The target is a bacterial cytoplasmic protein. Its binding site is a largely helical surface with flanking loops, rich in aromatic and basic side chains.

Target sequence: MQAYHDQQALIDAIQLTLNKFIAEFSDIPENERDLRLAGVERTPGEMLAYNVGWTALLLDWERQEKAGLAVQTPAPDYKWNNLGGLYQEFYAQYANENLAALQRHLIDNVAAITKWLATLSNAEFFDPGQRQWANNTAQWPLWKWVHINTVAPFRTFRTKIRKWKRVRKETFTD

The starting design is a 70-residue minibinder: DDEDSDEEKMDKLFDLAMQYTDREDDDSEESKKLLKEIMSLAASLLKSANGKDFDFKGYVAFILEIVFDQ

Predicted starting complex, target first:
């Protein structure tokens, strides 16, 4: 199935979902970056770091392959059966970035991804086997790899940060 | 019984996850039905992939991470 008619359709979806996700942070104070609330798995900082981490990895897979390196996904020290460990590494790696810095970082990563998408031929975008790093037994084309690392989590994490804000309001009303 | 290959099932799981995450109404009957279908298909994939493709199980987990609000 082709969910996107062309590269621009995916670029537009990424930008729309990014903008909606980022906007949810405008009323979260910096001193609540790491506030963990009952029933909400991640803090605001962790939600942003998750997305910064995945968008950075996507860019890095492409950069390594273009440099002639063999790419190990998701990362050299993490296999696909240890995503929890990878997420803890994301949180540690970006621990010194406040909410504003994390937002700028995500915006910059997305700008690089959308610029890269605009350079892809239709074969690169739609056909499997166009990159070593994207080669999996499910034969995902690049658009699927991009979607699952951008549009999908930006939607899901918008829901998660909205839940965090609702629980926060209930927790601190009295 | 292989009406769908593992690759076809993974593609279907991806598509259902896309549909689920595009909804803004997690509590609707339609969203609950999608989630049940996603879970059933993921379970089928994990069973079929047993002992074959280590990365395949990881991709199922990756898609499910996007679906679950934990």
């Amino acid at each position: 199935m082709q969910a996107y008619h062309d590269q621009q359709a995916l670029i537009d979806a990424i930008q729309l979902t990014l903008n909606k996700f980022i906007a949810e942070f405008s009323d979260i104070p910096e001193n609540e970056r790491d506030l963990r609330l009952a029933g909400v798995e991640r803090t605001p900082g962790e939600m942003l770091a998750y997305n910064v981490g995945w968008t950075a990895l996507l860019l890095d897979w492409e950069r390594q392959e273009k440099a002639g390196l063999a790419v190990q996904t998701p990362a050299p020290d993490y296999k696909w059966n240890n995503l929890g460990g990878l997420y803890q590494e994301f949180y540690a790696q970006y621990a010194n970035e406040n909410l504003a810095a994390l937002q700028r970082h995500l915006i910059d990563n997305v700008a690089a991804i959308t610029k890269w998408l605009a350079t892809l031929s239709n074969a690169e975008f739609f056909d499997p086997g166009q990159r070593q790093w994207a080669n999996n037994t499910a034969q995902w084309p690049l658009w699927k790899w991009v979607h699952i690392n951008t549009v999908a989590p930006f939607r899901t994490f918008r829901t998660k940060i909205r839940k965090w804000k609702r629980v926060r309001k209930e927790t601190f009303t009295d | 019984d292989d009406e769908d290959s593992d690759e076809e099932k993974m593609d279907k799981l991806f598509d259902l996850a896309m549909q689920y995450t595009d909804r803004e109404d997690d509590d609707s009957e339609e969203s609950k039905k999608l989630l049940k279908e996603i879970m059933s298909l993921a379970a089928s994939l994990l069973k079929s992939a047993n002992g074959k493709d280590f990365d395949f199980k990881g991709y199922v987990a990756f898609i499910l991470e996007i679906v679950f609000d934990q």

All structures and binding changes here come from computational prediction, not laboratory measurement. Each variant mutates the current lead, initially the starting design, and is compared with it.

Q: Is E7Y/F56Y/F68L expected to increase the binder's affinity for the target?

A: No, a decrease is expected. In the binder's first helix, Y7 keeps the glutamate's contact with target T137 but loses A138. In its third helix, Y56 gives up a marginal touch on T137, while L68 retains the backbone hydrogen bond to target K160. Thinner packing on the T137 loop may be responsible.

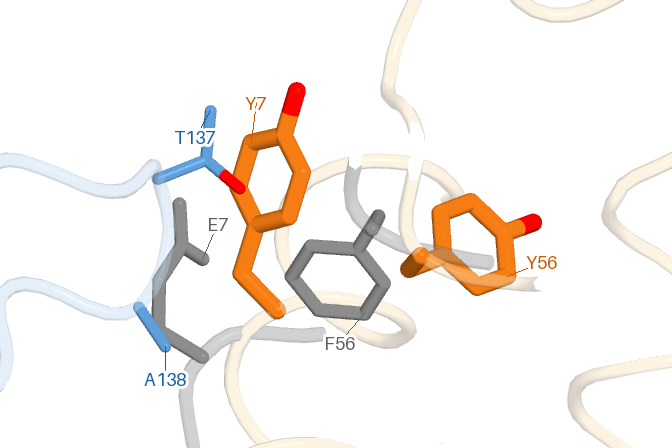
E7Y and F56Y near target T137 and A138, with old side chains gray, new ones orange and target residues blue. In every panel, a dashed line is a polar contact in that particular model; the text follows the consensus of the predictions, so the two can differ.

Q: In the model, does E7L/G58I/I66T improve binding, or is it a liability?

A: Neither; it's about neutral, and the lead stays. Binder L7 keeps target A138 but loses T137, and I58 adds packing on target W80. The smaller, more polar T66 loses target I148 and P153 but retains A152 and the backbone hydrogen bond to T156. Gains and losses may cancel.

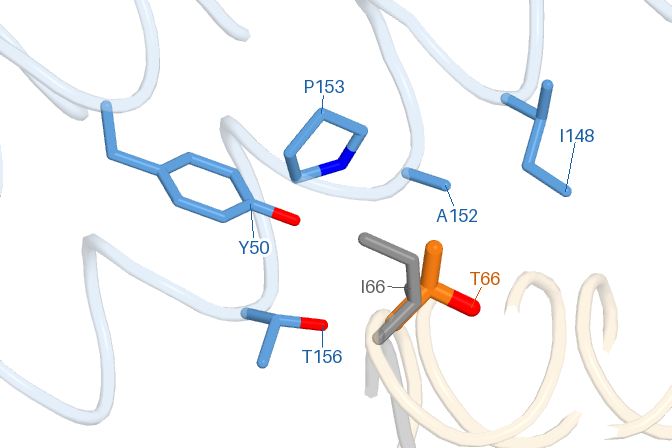
I66T beside target I148, A152, P153 and T156.

Q: If D22M/Y59R/Q70M were made, is it predicted to lose grip on the target?

A: Yes, its predicted grip loosens, and it adopts a different pose. Binder residue 22 trades a salt bridge with target R155 for packing around W140. Residue 59 leaves target W80, N136 and W145 for N81 and N82, while the terminal residue stays peripheral. Putting a charge into that aromatic patch and removing the salt bridge could both unsettle the pose.

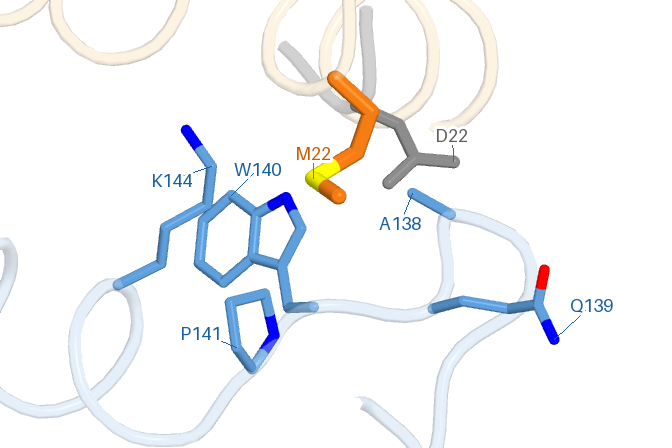
D22M near target A138, W140, P141 and K144, with the old binder laid onto the new pose.

Q: Assume D69G were introduced. Is binding predicted to drop?

A: No, it's predicted to rise sharply, and this variant becomes the current lead. The binder's tail gives up salt bridges with target K160 and K163, and the backbones of G69 and Q70 now hydrogen-bond to target R42. Glycine's flexibility probably lets the tail settle there.

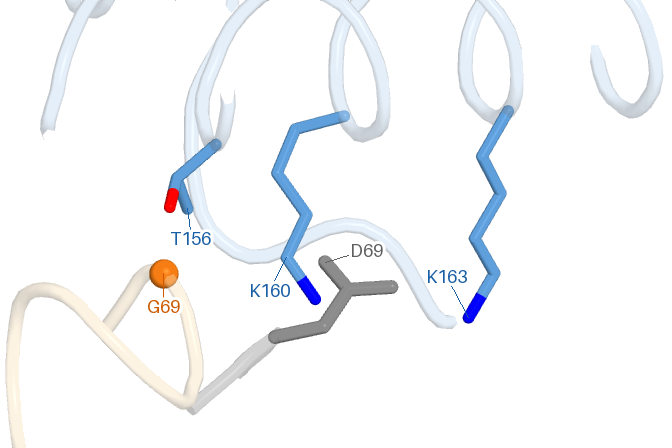
D69G with target T156, K160 and K163.

Q: Does F14G/E24Q/E65V leave predicted binding intact?

A: No, it impairs it severely, and no reliable binding arrangement emerges. In the lead, binder F14 lies against target W140, W143, K144, H147 and I148, E24 pairs with target K20, and E65 hydrogen-bonds to target Y50 and Y87. Losing the aromatic ring is a plausible cause, though the polar losses may also count.

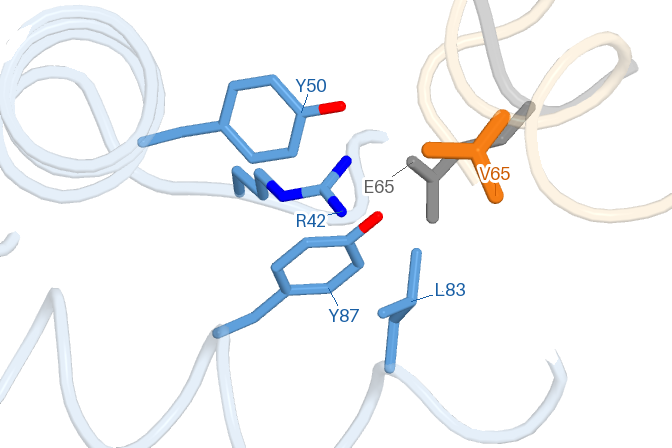
E65V near target R42, Y50, L83 and Y87.

Q: Is E7R/D22E/E65S expected to increase affinity?

A: Yes, an increase is expected, and all three mutations carry forward. Binder R7 reaches target A138 and Q139, where glutamate only grazed T137. E22 stays against target R155 without the salt bridge, and the compact S65 keeps the hydrogen bond to target Y87. Arginine's reach may help, but its contribution isn't isolated.

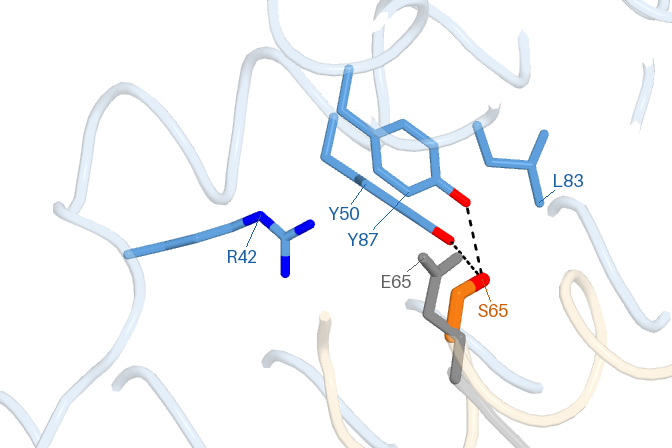
E65S near target R42, Y50, L83 and Y87.

Q: Is F14Y predicted to improve binding, or to be a liability?

A: Neither; it's about neutral and isn't kept. The binder's ring still rests on target W140, K144, H147 and I148. The added hydroxyl allows a hydrogen bond to the K144 backbone, perhaps only repaying the cost of tucking a polar group into the interface.

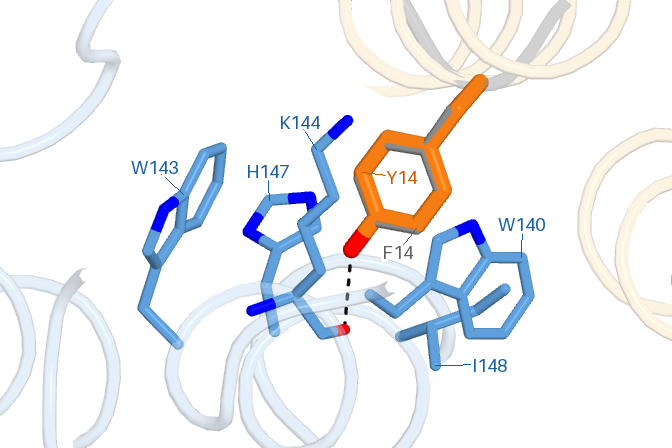
F14Y among target W140, W143, K144, H147 and I148.

Q: If R7F/E24W/F68Y were made, would it lose grip in the model?

A: Yes, its modelled grip loosens greatly. Binder F7 meets target A138 and Q139 as arginine did, and Y68 makes a backbone hydrogen bond to target K160. In the binder's loop, W24 lies against target R155 and R158 but cannot form glutamate's salt bridges with them. Lost charge pairing may contribute.

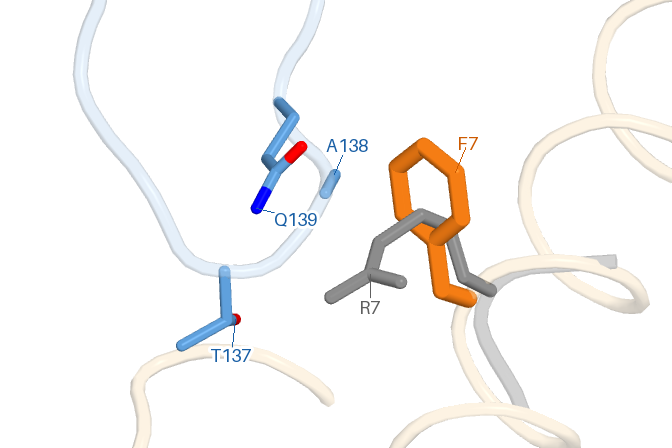
R7F beside target T137, A138 and Q139.

Q: Assume D25L/F56H/Q70R were introduced. Is binding predicted to drop?

A: Yes, it's predicted to drop. Binder L25 gains packing on target T156 and T159, but the more polar H56 largely withdraws from target T137 and A138. R70 meets target E41 and loses the backbone hydrogen bond to R42. These losses apparently outweigh the new packing.

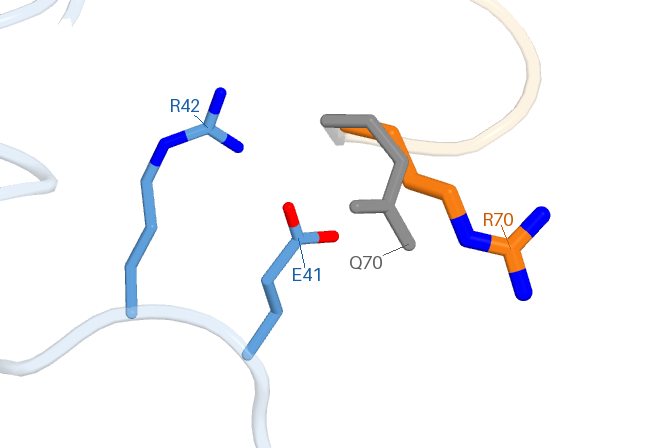
Q70R near target E41 and R42.

Q: Does S65F/G69Q/Q70R leave modelled binding intact?

A: No, it impairs it badly, leaving no dependable pose. The mutations replace binder residues that hydrogen-bond to target Y87 and R42. Phenylalanine may crowd the space by Y87, and glutamine may restrict the tail that glycine freed.

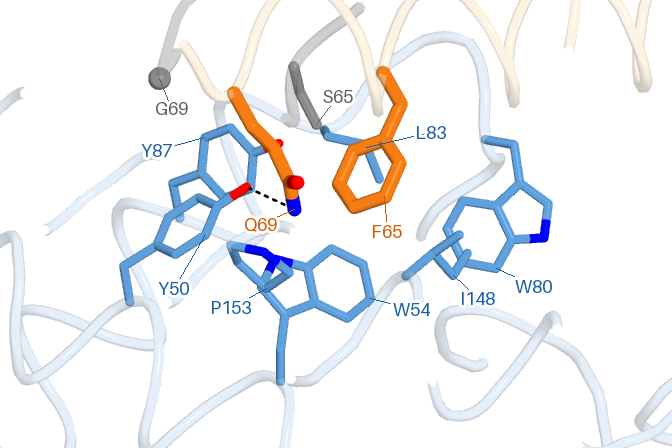
G69Q and S65F with target residues including Y50, W54, L83 and Y87.

Q: Is M18T/E24D/I66V expected to increase affinity?

A: No, little change is expected, so the lead stands. Binder T18 swaps packing on target W143 and H147 for a hydrogen bond to H147, and V66 keeps most of isoleucine's contacts. The shorter D24 loses target R155 and R158, but binder E22 picks up a salt bridge with R155. The bridges from position 24 therefore seem dispensable here.

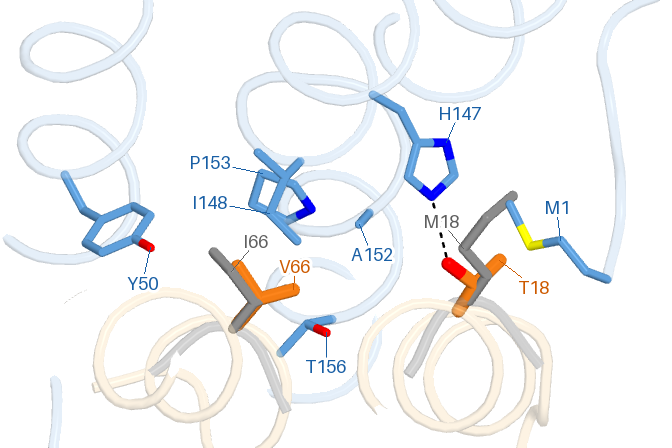
I66V and M18T with target H147, I148, A152 and P153.

Q: In the prediction, does D26E/D55S/G58W improve binding, or is it a liability?

A: It's a predicted liability. Binder E26 gains a salt bridge with target K160, S55 brushes target T137, and W58 packs against target W80 and N81. These positions had little contact to lose, so the contacts don't explain the decline.

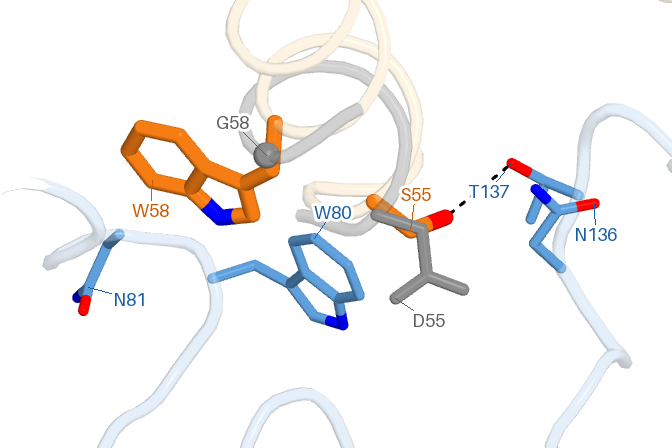
G58W and D55S near target W80, N81, N136 and T137.

Q: If D2V/T21L/G58D/Y59M were made, is it predicted to lose grip?

A: No, its predicted grip tightens, and it becomes the current lead. Binder V2 finds target T137, L21 settles onto target A152, R155 and T156, which threonine only skimmed, and D58 meets target W80. Flexible M59 keeps tyrosine's partners, target W80, N136, W140 and W145. The unchanged binder D55 now hydrogen-bonds to T137. A closer overall fit seems likely, with no single mutation proven responsible.

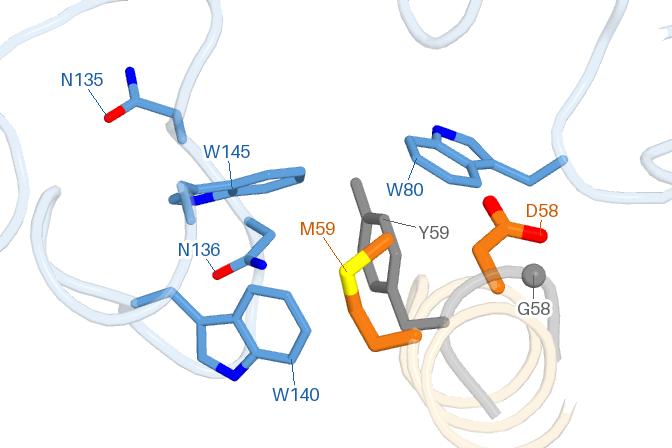
Y59M and G58D near target W80, N136, W140 and W145.

Q: Assume F14Y were introduced into this lead. Is binding predicted to drop?

A: No, it's predicted to stay about level, and F14 remains. Tyrosine again hydrogen-bonds to the backbone of target K144 and keeps most of the ring's packing, though it loses W143. The shared aromatic ring appears to matter more than the hydroxyl.

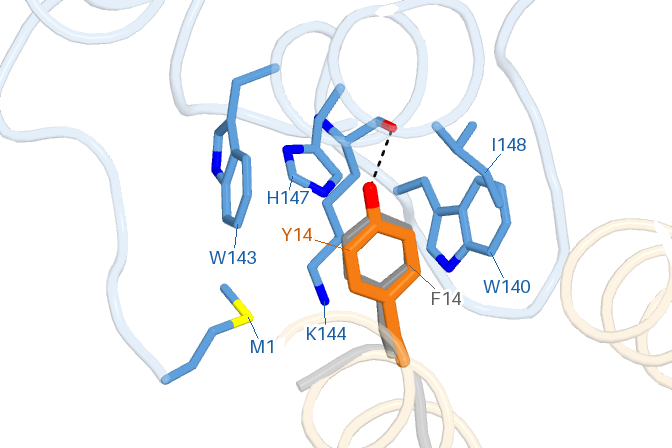
F14Y among target W140, W143, K144, H147 and I148.

Q: Does D11A/F54L/D55E/D58Y leave predicted binding intact?

A: Yes, essentially untouched, and the lead is unchanged. Binder A11 loses the salt bridge to target K144, and L54 sheds a marginal contact. E55 keeps target N136 but loses the hydrogen bonds to T137. Y58 extends from target W80 onto N81, which may compensate.

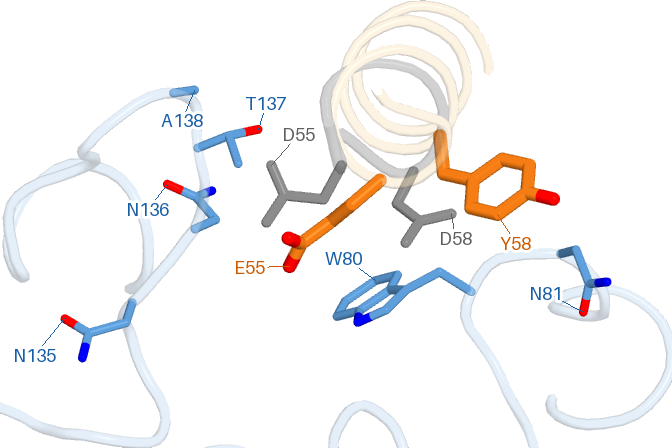
D55E and D58Y near target W80, N81, N136 and T137.

Q: Is D11E/D55G/I63M/Q70I expected to increase affinity?

A: No, a large decrease is expected, and the variant is dropped. Binder E11 keeps the salt bridge to target K144, and I70 stays peripheral. G55 loses target N136 and the hydrogen bonds to T137, while M63 keeps target W140 but loses I148. Since E55 gave up those hydrogen bonds without evident harm, lost packing or a floppier binder loop is the likelier explanation.

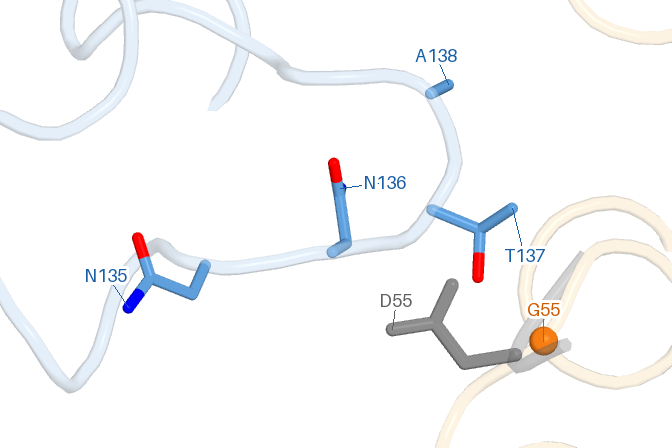
D55G beside target N135, N136, T137 and A138.

The best design overall carries D2V/E7R/T21L/D22E/G58D/Y59M/E65S/D69G. It is predicted to bind far better than the start, with a confidently modelled interface.

Final sequence: DVEDSDREKMDKLFDLAMQYLEREDDDSEESKKLLKEIMSLAASLLKSANGKDFDFKDMVAFILSIVFGQ

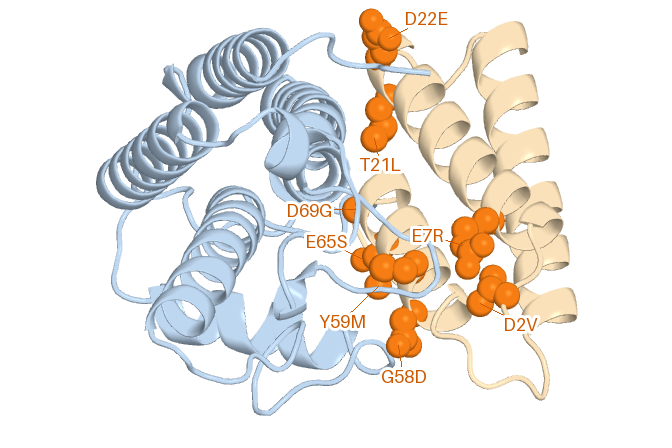
The final complex, with the target pale blue, the binder pale orange and side chains that differ from the start as orange spheres.

The predictions favor a hydrophobic core against the target's W54, W80, W140, W145 and I148, supplied by binder F14, M59, F62, I63 and I66. Position 14 accepts phenylalanine or tyrosine, and 66 tolerates smaller branched residues. Around this core, the favored design places leucine at 21 against target A152 and T156, an acid at 22 near target R155, arginine at 7 and aspartate at 55 along the target's T137 loop, and serine at 65 by target Y87. The clearest single gain is glycine at 69, whose backbone meets target R42.

The predictions argue against glycine at binder positions 14 or 55, arginine at 59, valine or phenylalanine at 65, and replacing F56, F68 or Q70, although each was tried only alongside other mutations. Extra salt bridges or bulk at the rim bring no dependable predicted benefit.